# An antibody Fv against a Bacillota AAA ATPase

The binder covers a patch of helices and adjoining loops on an AAA ATPase from Bacillota, whose sequence here may represent just one domain. The patch mixes acidic side chains with small polar residues and some hydrophobic surface.

Target sequence: MRYSIQGLTLEETADYCTSRLKIAGCMNEVFTPSALTAIHTITGGILRSINNIAIASLMYSTVRKMQVVDEETVYQANIETGI

Starting design: VH: EVQLQESGPSLVKPSQTLSLTCSVTGDTSRAYRWSWIRKFPGNKLEYMGYILKNGTTIYHPSLKSRISITRDTSKNQYYLQLNSVTTEDTATYYCASDTDGVWGAGTTVTVSS VL: DIVLTQSPATLSVTPGDSVSLSCRASQSIRRHLHWYQQKSHESPRLLIKYASQSLSGIPSRFSGSGSGTDFTLSINSVETEDFGMYFCQQKYEYPFTFGGGTKLEIK

The predicted pose of the binder on its target:
Amino acid sequence: MRYSIQGLTLEETADYCTSRLKIAGCMNEVFTPSALTAIHTITGGILRSINNIAIASLMYSTVRKMQVVDEETVYQANIETGI
Amino acid sequence: EVQLQESGPSLVKPSQTLSLTCSVTGDTSRAYRWSWIRKFPGNKLEYMGYILKNGTTIYHPSLKSRISITRDTSKNQYYLQLNSVTTEDTATYYCASDTDGVWGAGTTVTVSS
Amino acid sequence: DIVLTQSPATLSVTPGDSVSLSCRASQSIRRHLHWYQQKSHESPRLLIKYASQSLSGIPSRFSGSGSGTDFTLSINSVETEDFGMYFCQQKYEYPFTFGGGTKLEIK
């Protein structure tokens, strides 16, 4: 049995985040490409970590009244949550 | 507020490794990222890459095989290594805390025989 | 990579003139466009972030506008200390890229 500790690639991470938002009914851009890069960089593509950072970033962007989550928002949310 | 200062050699020979140090002073509590940017003759700017507070790095794709950005958090120093330099690497090199929009004074490096 | 095209390359003016500097992106970058000033022998200084947000300590004569692909930095009543290079930068998509710059010089 082989275990891979490698997470999703950047492209897979972006597809995952976009697909989850579409399933939730959001058809507009929510994360900029730089935000998706930041999410992948922080998480290494690990799904639970991706979900946690994405949720934190969305919550942080709402507090800051941002139209979309950008790279700075992702890193700021990551700092604020201590993850 | 933070202050940044670049240091290192001003002349490097082709095929050698360029090594620069960014020394940071001041309040870094809000900083999450330190970047290296270079300005070529002719005023063209290139964002070379960055290192996060947690040590994770991102590099410009064109430099990925040659660049290394590292840190020593106990010294508040951030390092740039660029391997196998050519004359096309001649530039003014800046470190920056683009969290705060603050750049160092820059250091000019000439790659020449 | 997203290309930023700045125009004009050089802008010659007399102090007191009002000017506009253009930055055009090769694709939409929403409002994720930042403006820097660099004078001779100085490091770049961030003037405007997110197209139109002024930083503390930046003279009010500097303002930014635009979204999508077309962005403008305006300087109302240019002062002698304003001459130098101006760069736009996008942080919408990595790798982050800069425009080629506009040189603001005295006529």

Binder residues are marked VH or VL, and numbering runs sequentially along each chain. Every structure and outcome comes from computational prediction, with nothing measured in an assay. Each mutant is compared with the parent, meaning the best design so far.

At the outset, VH lies against target T41 and the helix bearing E71, Y75 and I79. VL covers the target stretch from E29 to S34 and reaches V68, D70, E71 and E72.

## The target helices under VH

When VH Y32F and VH I58R are applied together, predicted binding weakens. In CDR-H1, Y32 rests against target Y75, Q76 and I79, while phenylalanine trades Q76 for E72. In CDR-H2, I58 touches target T41, whereas arginine reaches T37 and forms a salt bridge with E71. VH Y50 also loses its packing against target Y75.

The new salt bridge may add little because VH R33 already pairs with target E71, but the two changes cannot be judged separately. Neither is kept.

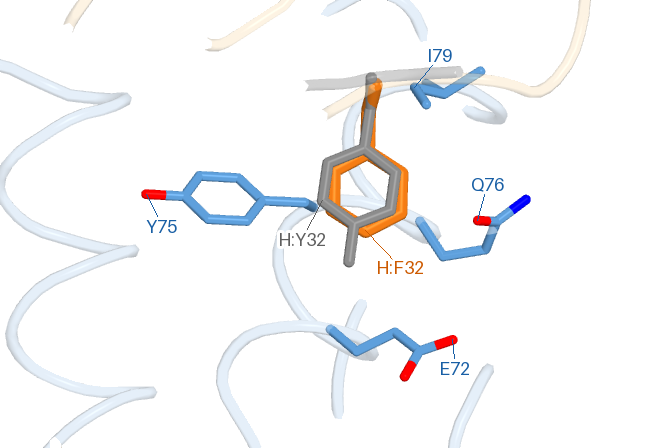
VH Y32F near target E72, Y75, Q76 and I79, with the old side chain in gray, the new one in orange and target residues in blue. Only one of the repeated predictions is pictured each time, with dashes for its possible hydrogen bonds; a bond that most other predictions lack is treated as absent in the text.

## The acidic surface under VL

For binding to the target, VL R30L is predicted to be detrimental. This CDR-L1 arginine forms a salt bridge with target E29 and lies against V68. Leucine keeps the hydrophobic contact with V68 but has no charge to offer E29. Losing that pairing probably explains the decline, which a new contact between VH L52 and target T41 does not offset. The parent keeps R30.

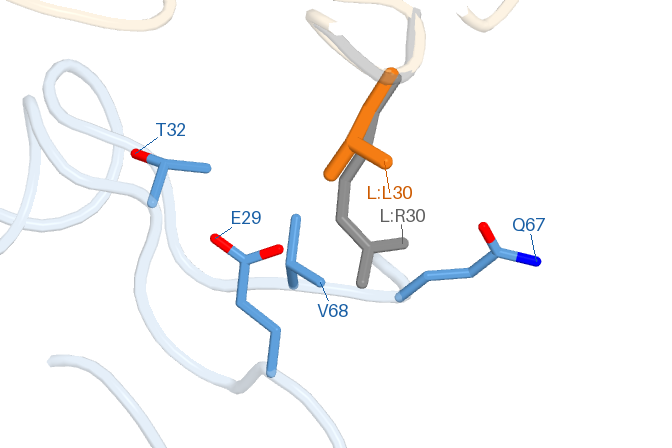
VL R30L with target E29, T32, Q67 and V68.

In the modelled complex, the VL Y50H variant reduces affinity. The CDR-L2 tyrosine leans on target D70 and hydrogen bonds to both D70 and E72. Histidine retains only the hydrogen bond to D70, and VH Y50 again loses its packing against target Y75. Shorter and usually uncharged, histidine seems less able to serve both carboxylates. The change is dropped.

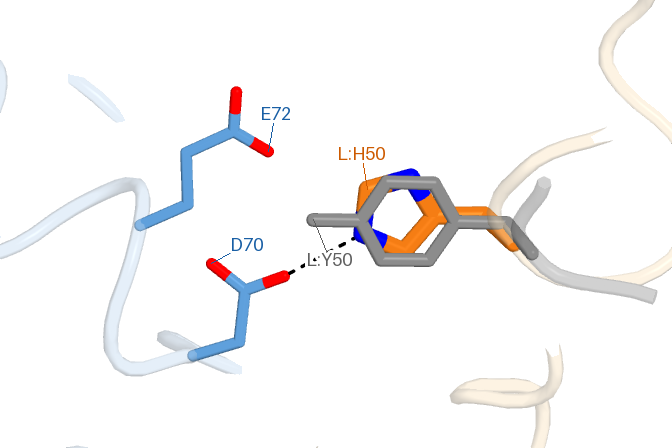
VL Y50H beside target D70 and E72.

Honestly, the mutant combining VH D98G and VL Y50R looks like an improvement in predicted binding. VH position 98, in CDR-H3, has no lasting target contact as either aspartate or glycine. At VL 50, the tyrosine's hydrogen bonds give way to salt bridges with target D70 and E72. Across the interface, VH L52 gains contact with target T41 and I42, and VH N54 hydrogen bonds to the I42 backbone.

A long, positive side chain is a natural partner for neighboring carboxylates. However, D98G might also help by altering its loop or removing negative charge, so the credit stays with the pair. Both changes enter the new parent.

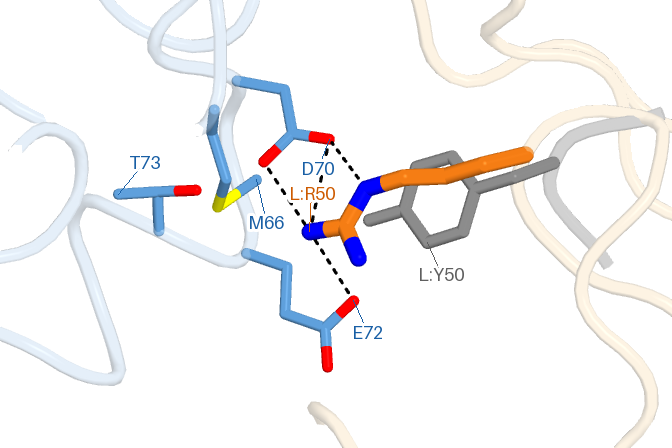
VL Y50R with target M66, D70, E72 and T73.

## CDR-H2 and target Y75

VH L52F makes predicted binding stronger. Leucine touches target T41, I42 and Y75. Phenylalanine keeps T41 and Y75 but gives up I42, and VH Y50 loses its hydrogen bond to target Y75. The list of contacts alone does not explain the gain, though a broad aromatic ring may fit better between the threonine and the tyrosine. This mutant becomes the parent.

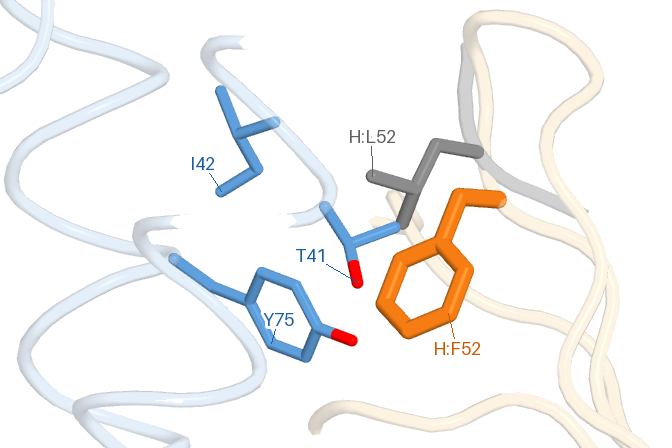
VH L52F among target T41, I42 and Y75.

## CDR-L3 and the surface around target P33

When VL Y92S and VL E93V are applied, binding is expected to weaken sharply. In the parent, Y92 spreads over target E29, T32 and P33, hydrogen bonds to E29, and uses its backbone to hydrogen bond with S34. VL E93 rests on target P33.

The mutant cannot be placed reliably on the target, so its contacts are unknown. Serine is too small to cover what tyrosine does, and branched valine could disturb the loop, but either or both might be responsible. The parent stands.

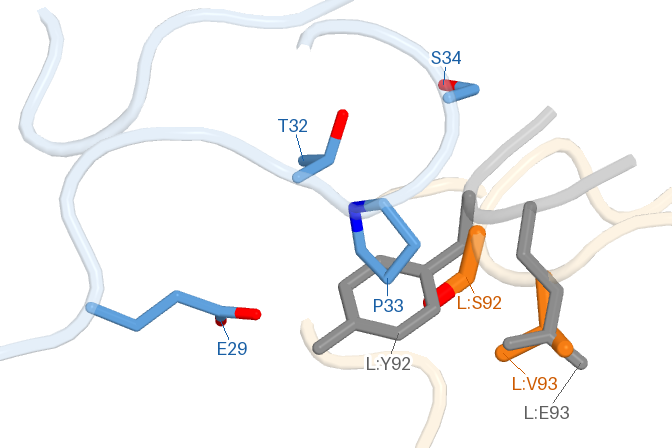
VL Y92S and E93V, laid onto the parent's pose, with target E29, T32, P33 and S34.

For predicted binding, the combination of VL E93A and VL Y94K is strongly detrimental. Alanine preserves the contact with target P33. Y94 only grazes target S34 and T37 in this parent, while lysine forms a salt bridge with E71. VH R30 also gains a hydrogen bond to target Q76.

These contacts do not account for so large a loss. The tyrosine may support the loop, or the glutamate may matter beyond touching P33. Position 93 changes in the previous mutant too, but never alone, so its role is unresolved. Both changes are discarded.

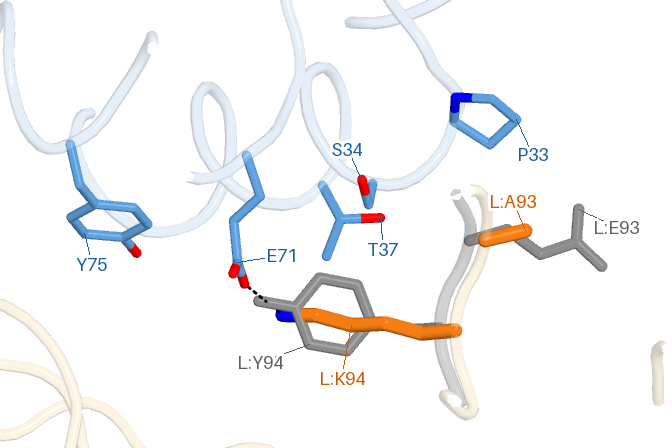
VL Y94K and E93A near target P33, S34, T37, E71 and Y75.

## Around target D70, E71 and E72

For the binder in complex with the target, VL H32I is predicted to enhance affinity. In the current parent, this CDR-L1 histidine touches target T32 and D70, although the starting design's hydrogen bond to D70 is absent. Isoleucine touches only D70, and VL R50 gains a hydrogen bond to target T73.

A nonpolar residue beside an aspartate is not an obvious match. One possibility is that its shape lets VL R50 settle better against the target. The change is carried forward.

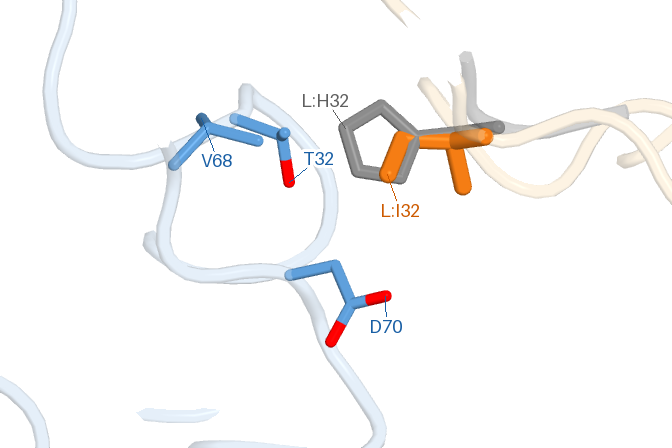
VL H32I with target T32, V68 and D70.

Honestly, the VH R33K mutant looks like a wash in the prediction. Lysine preserves this CDR-H1 position's salt bridge with target E71 and adds contact with Y75. VH Y50 regains its hydrogen bond to target Y75 and VH F52 reaches I42, while VL R30 loses a hydrogen bond to the target E29 backbone and VL Y94 leaves S34. Either positive side chain appears adequate here, and the parent retains arginine.

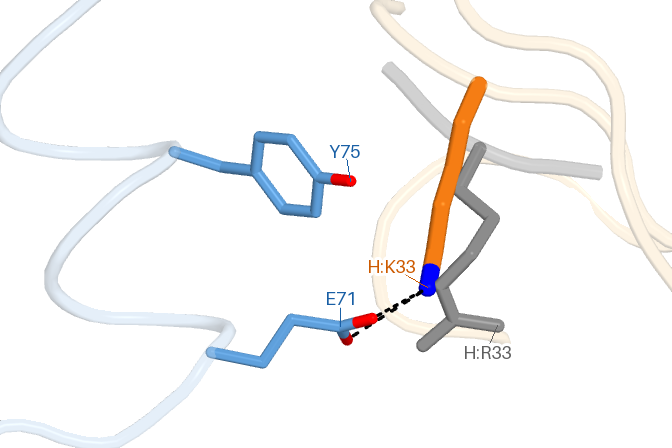
VH R33K beside target E71 and Y75.

VL R50K makes predicted binding essentially no different. Both residues form salt bridges with target D70 and E72, but lysine lacks arginine's contact with M66 and its hydrogen bond to T73. This suggests that charge and reach matter more than those extras. It also cautions against crediting the T73 bond for the H32I gain. R50 stays.

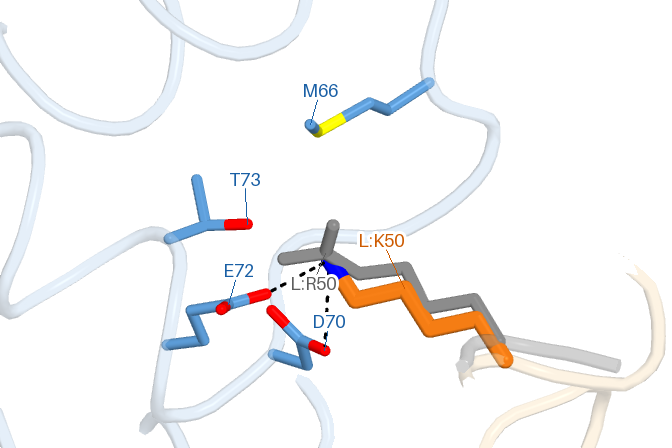
VL R50K with target M66, D70, E72 and T73.

When VH R33K and VL R31N are applied together, predicted binding should persist about unchanged. Lysine again pairs with target E71 and touches Y75. In CDR-L1, R31 has no persistent contact, and asparagine merely brushes target V68. VH Y50, VH F52 and VL K49 gain contacts with target Y75, I42 and E72, respectively, while VL Y94 loses those it now makes with S34, T37 and E71.

Since R33K alone is also neutral, the charge at VL 31 appears dispensable. Neither change is adopted.

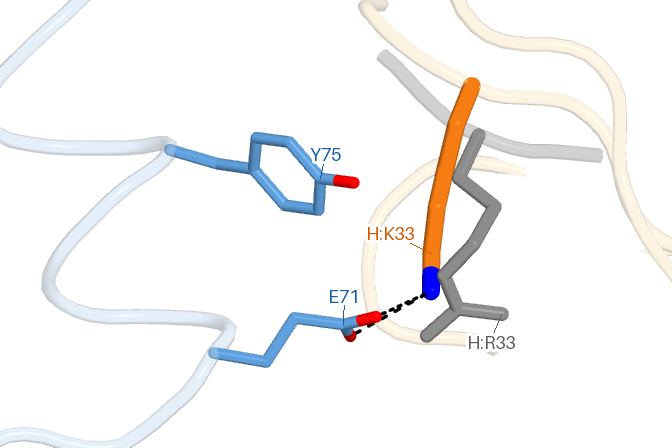
VH R33K, from the mutant also carrying VL R31N, with target E71 and Y75.

For binding to the target, VL F96Y is computed to be neutral. Both rings sit against target S34 and E71 from CDR-L3, and the added hydroxyl hydrogen bonds to E71. Meanwhile, VL Y94 loses its own hydrogen bond to target E71 and its packing against S34 and T37. One tyrosine seems to take over from another without net benefit, and the parent keeps F96.

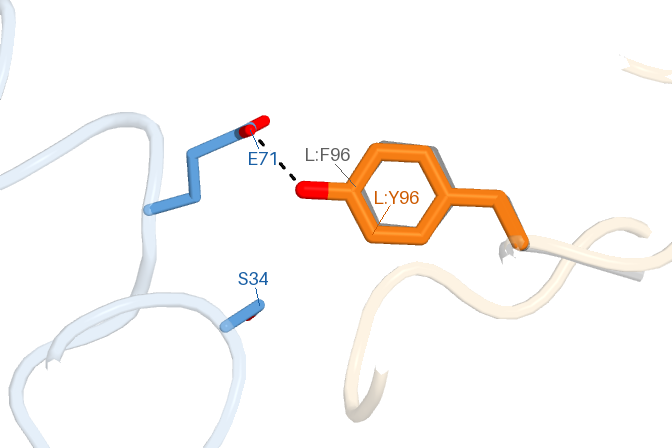
VL F96Y near target S34 and E71.

## The VH loops between target T41 and Y75

In the modelled complex, the variant with VH R33K and VH T56G is affinity-neutral. The salt bridge to target E71 survives. In CDR-H2, T56 rests against target T41, which glycine hardly reaches, and VH N54 loses its hydrogen bond to the T41 backbone. VH Y50 gains packing against target E71 and hydrogen bonds to E71 and Y75. The threonine's contact may be minor, or these gains may compensate for it. The parent is unchanged.

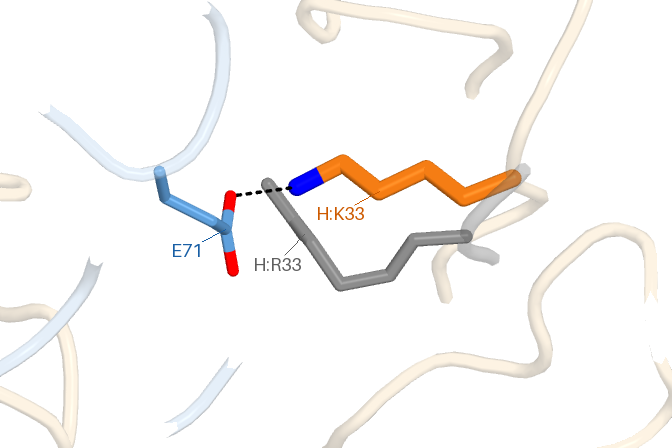
VH R33K, from the mutant also carrying VH T56G, with target E71.

Honestly, the VH A31N mutant looks like a draw for predicted binding. Neither alanine nor asparagine makes sustained contact with the target from this CDR-H1 position, so the new amide apparently has no partner there. Alanine is retained.

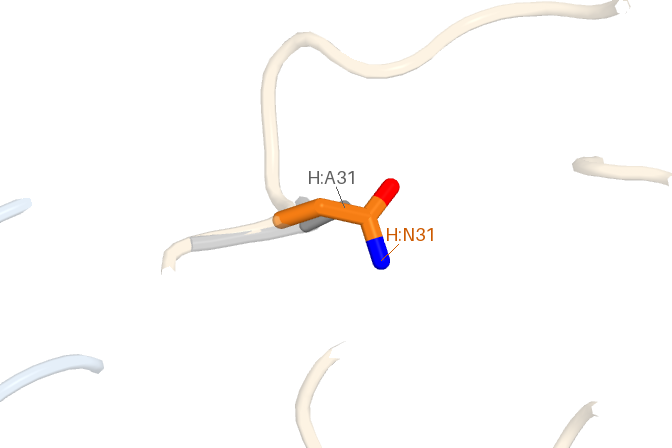
VH A31N, with no target residue close enough to be drawn.

VH F52Y leaves predicted binding much the same. Phenylalanine lies against target T41 and Y75, whereas tyrosine touches T41 and I42 and hydrogen bonds to E71. Target Y75 instead meets VH R33 and the backbones of VH R30 and Y32. Elsewhere, VH N54 and VL R30 lose their hydrogen bonds to the target backbone, and VL Y94 leaves target S34. The exchanges seem to balance, with either aromatic ring suiting the site. F52 stays.

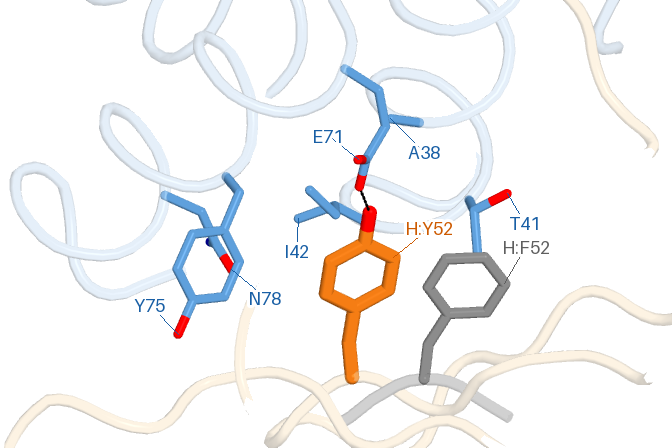
VH F52Y among target A38, T41, I42, E71, Y75 and N78.

## The interface as a whole

The best design carries VH L52F, VH D98G, VL H32I and VL Y50R. Its interface is confidently modelled, and its predicted binding is far better than that of the starting design.

Final design: VH: EVQLQESGPSLVKPSQTLSLTCSVTGDTSRAYRWSWIRKFPGNKLEYMGYIFKNGTTIYHPSLKSRISITRDTSKNQYYLQLNSVTTEDTATYYCASGTDGVWGAGTTVTVSS VL: DIVLTQSPATLSVTPGDSVSLSCRASQSIRRILHWYQQKSHESPRLLIKRASQSLSGIPSRFSGSGSGTDFTLSINSVETEDFGMYFCQQKYEYPFTFGGGTKLEIK

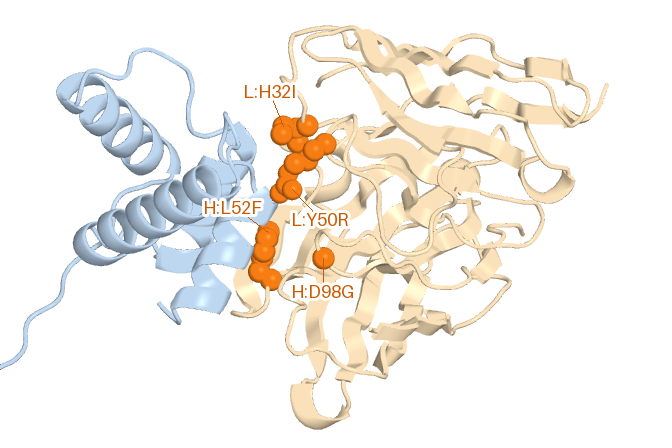
The final complex, with the target in pale blue, the binder in pale orange and side chains that differ from the start as orange spheres.

The predictions favor positive side chains facing the target's carboxylates: arginine at VL 30 for E29, arginine or lysine at VL 50 for D70 and E72, and either at VH 33 for E71. They prefer an aromatic ring at VH 52 near target T41, and isoleucine over histidine at VL 32 beside target D70. They also favor preserving VL Y92, E93 and Y94 along target E29 to T37, although this evidence comes only from paired changes.

They argue against leucine at VL 30 and histidine at VL 50. Nor do they reward simply adding partners for target E71: extra hydrogen bonds bring no predicted gain, and both double mutants that add a salt bridge there are predicted to bind more weakly.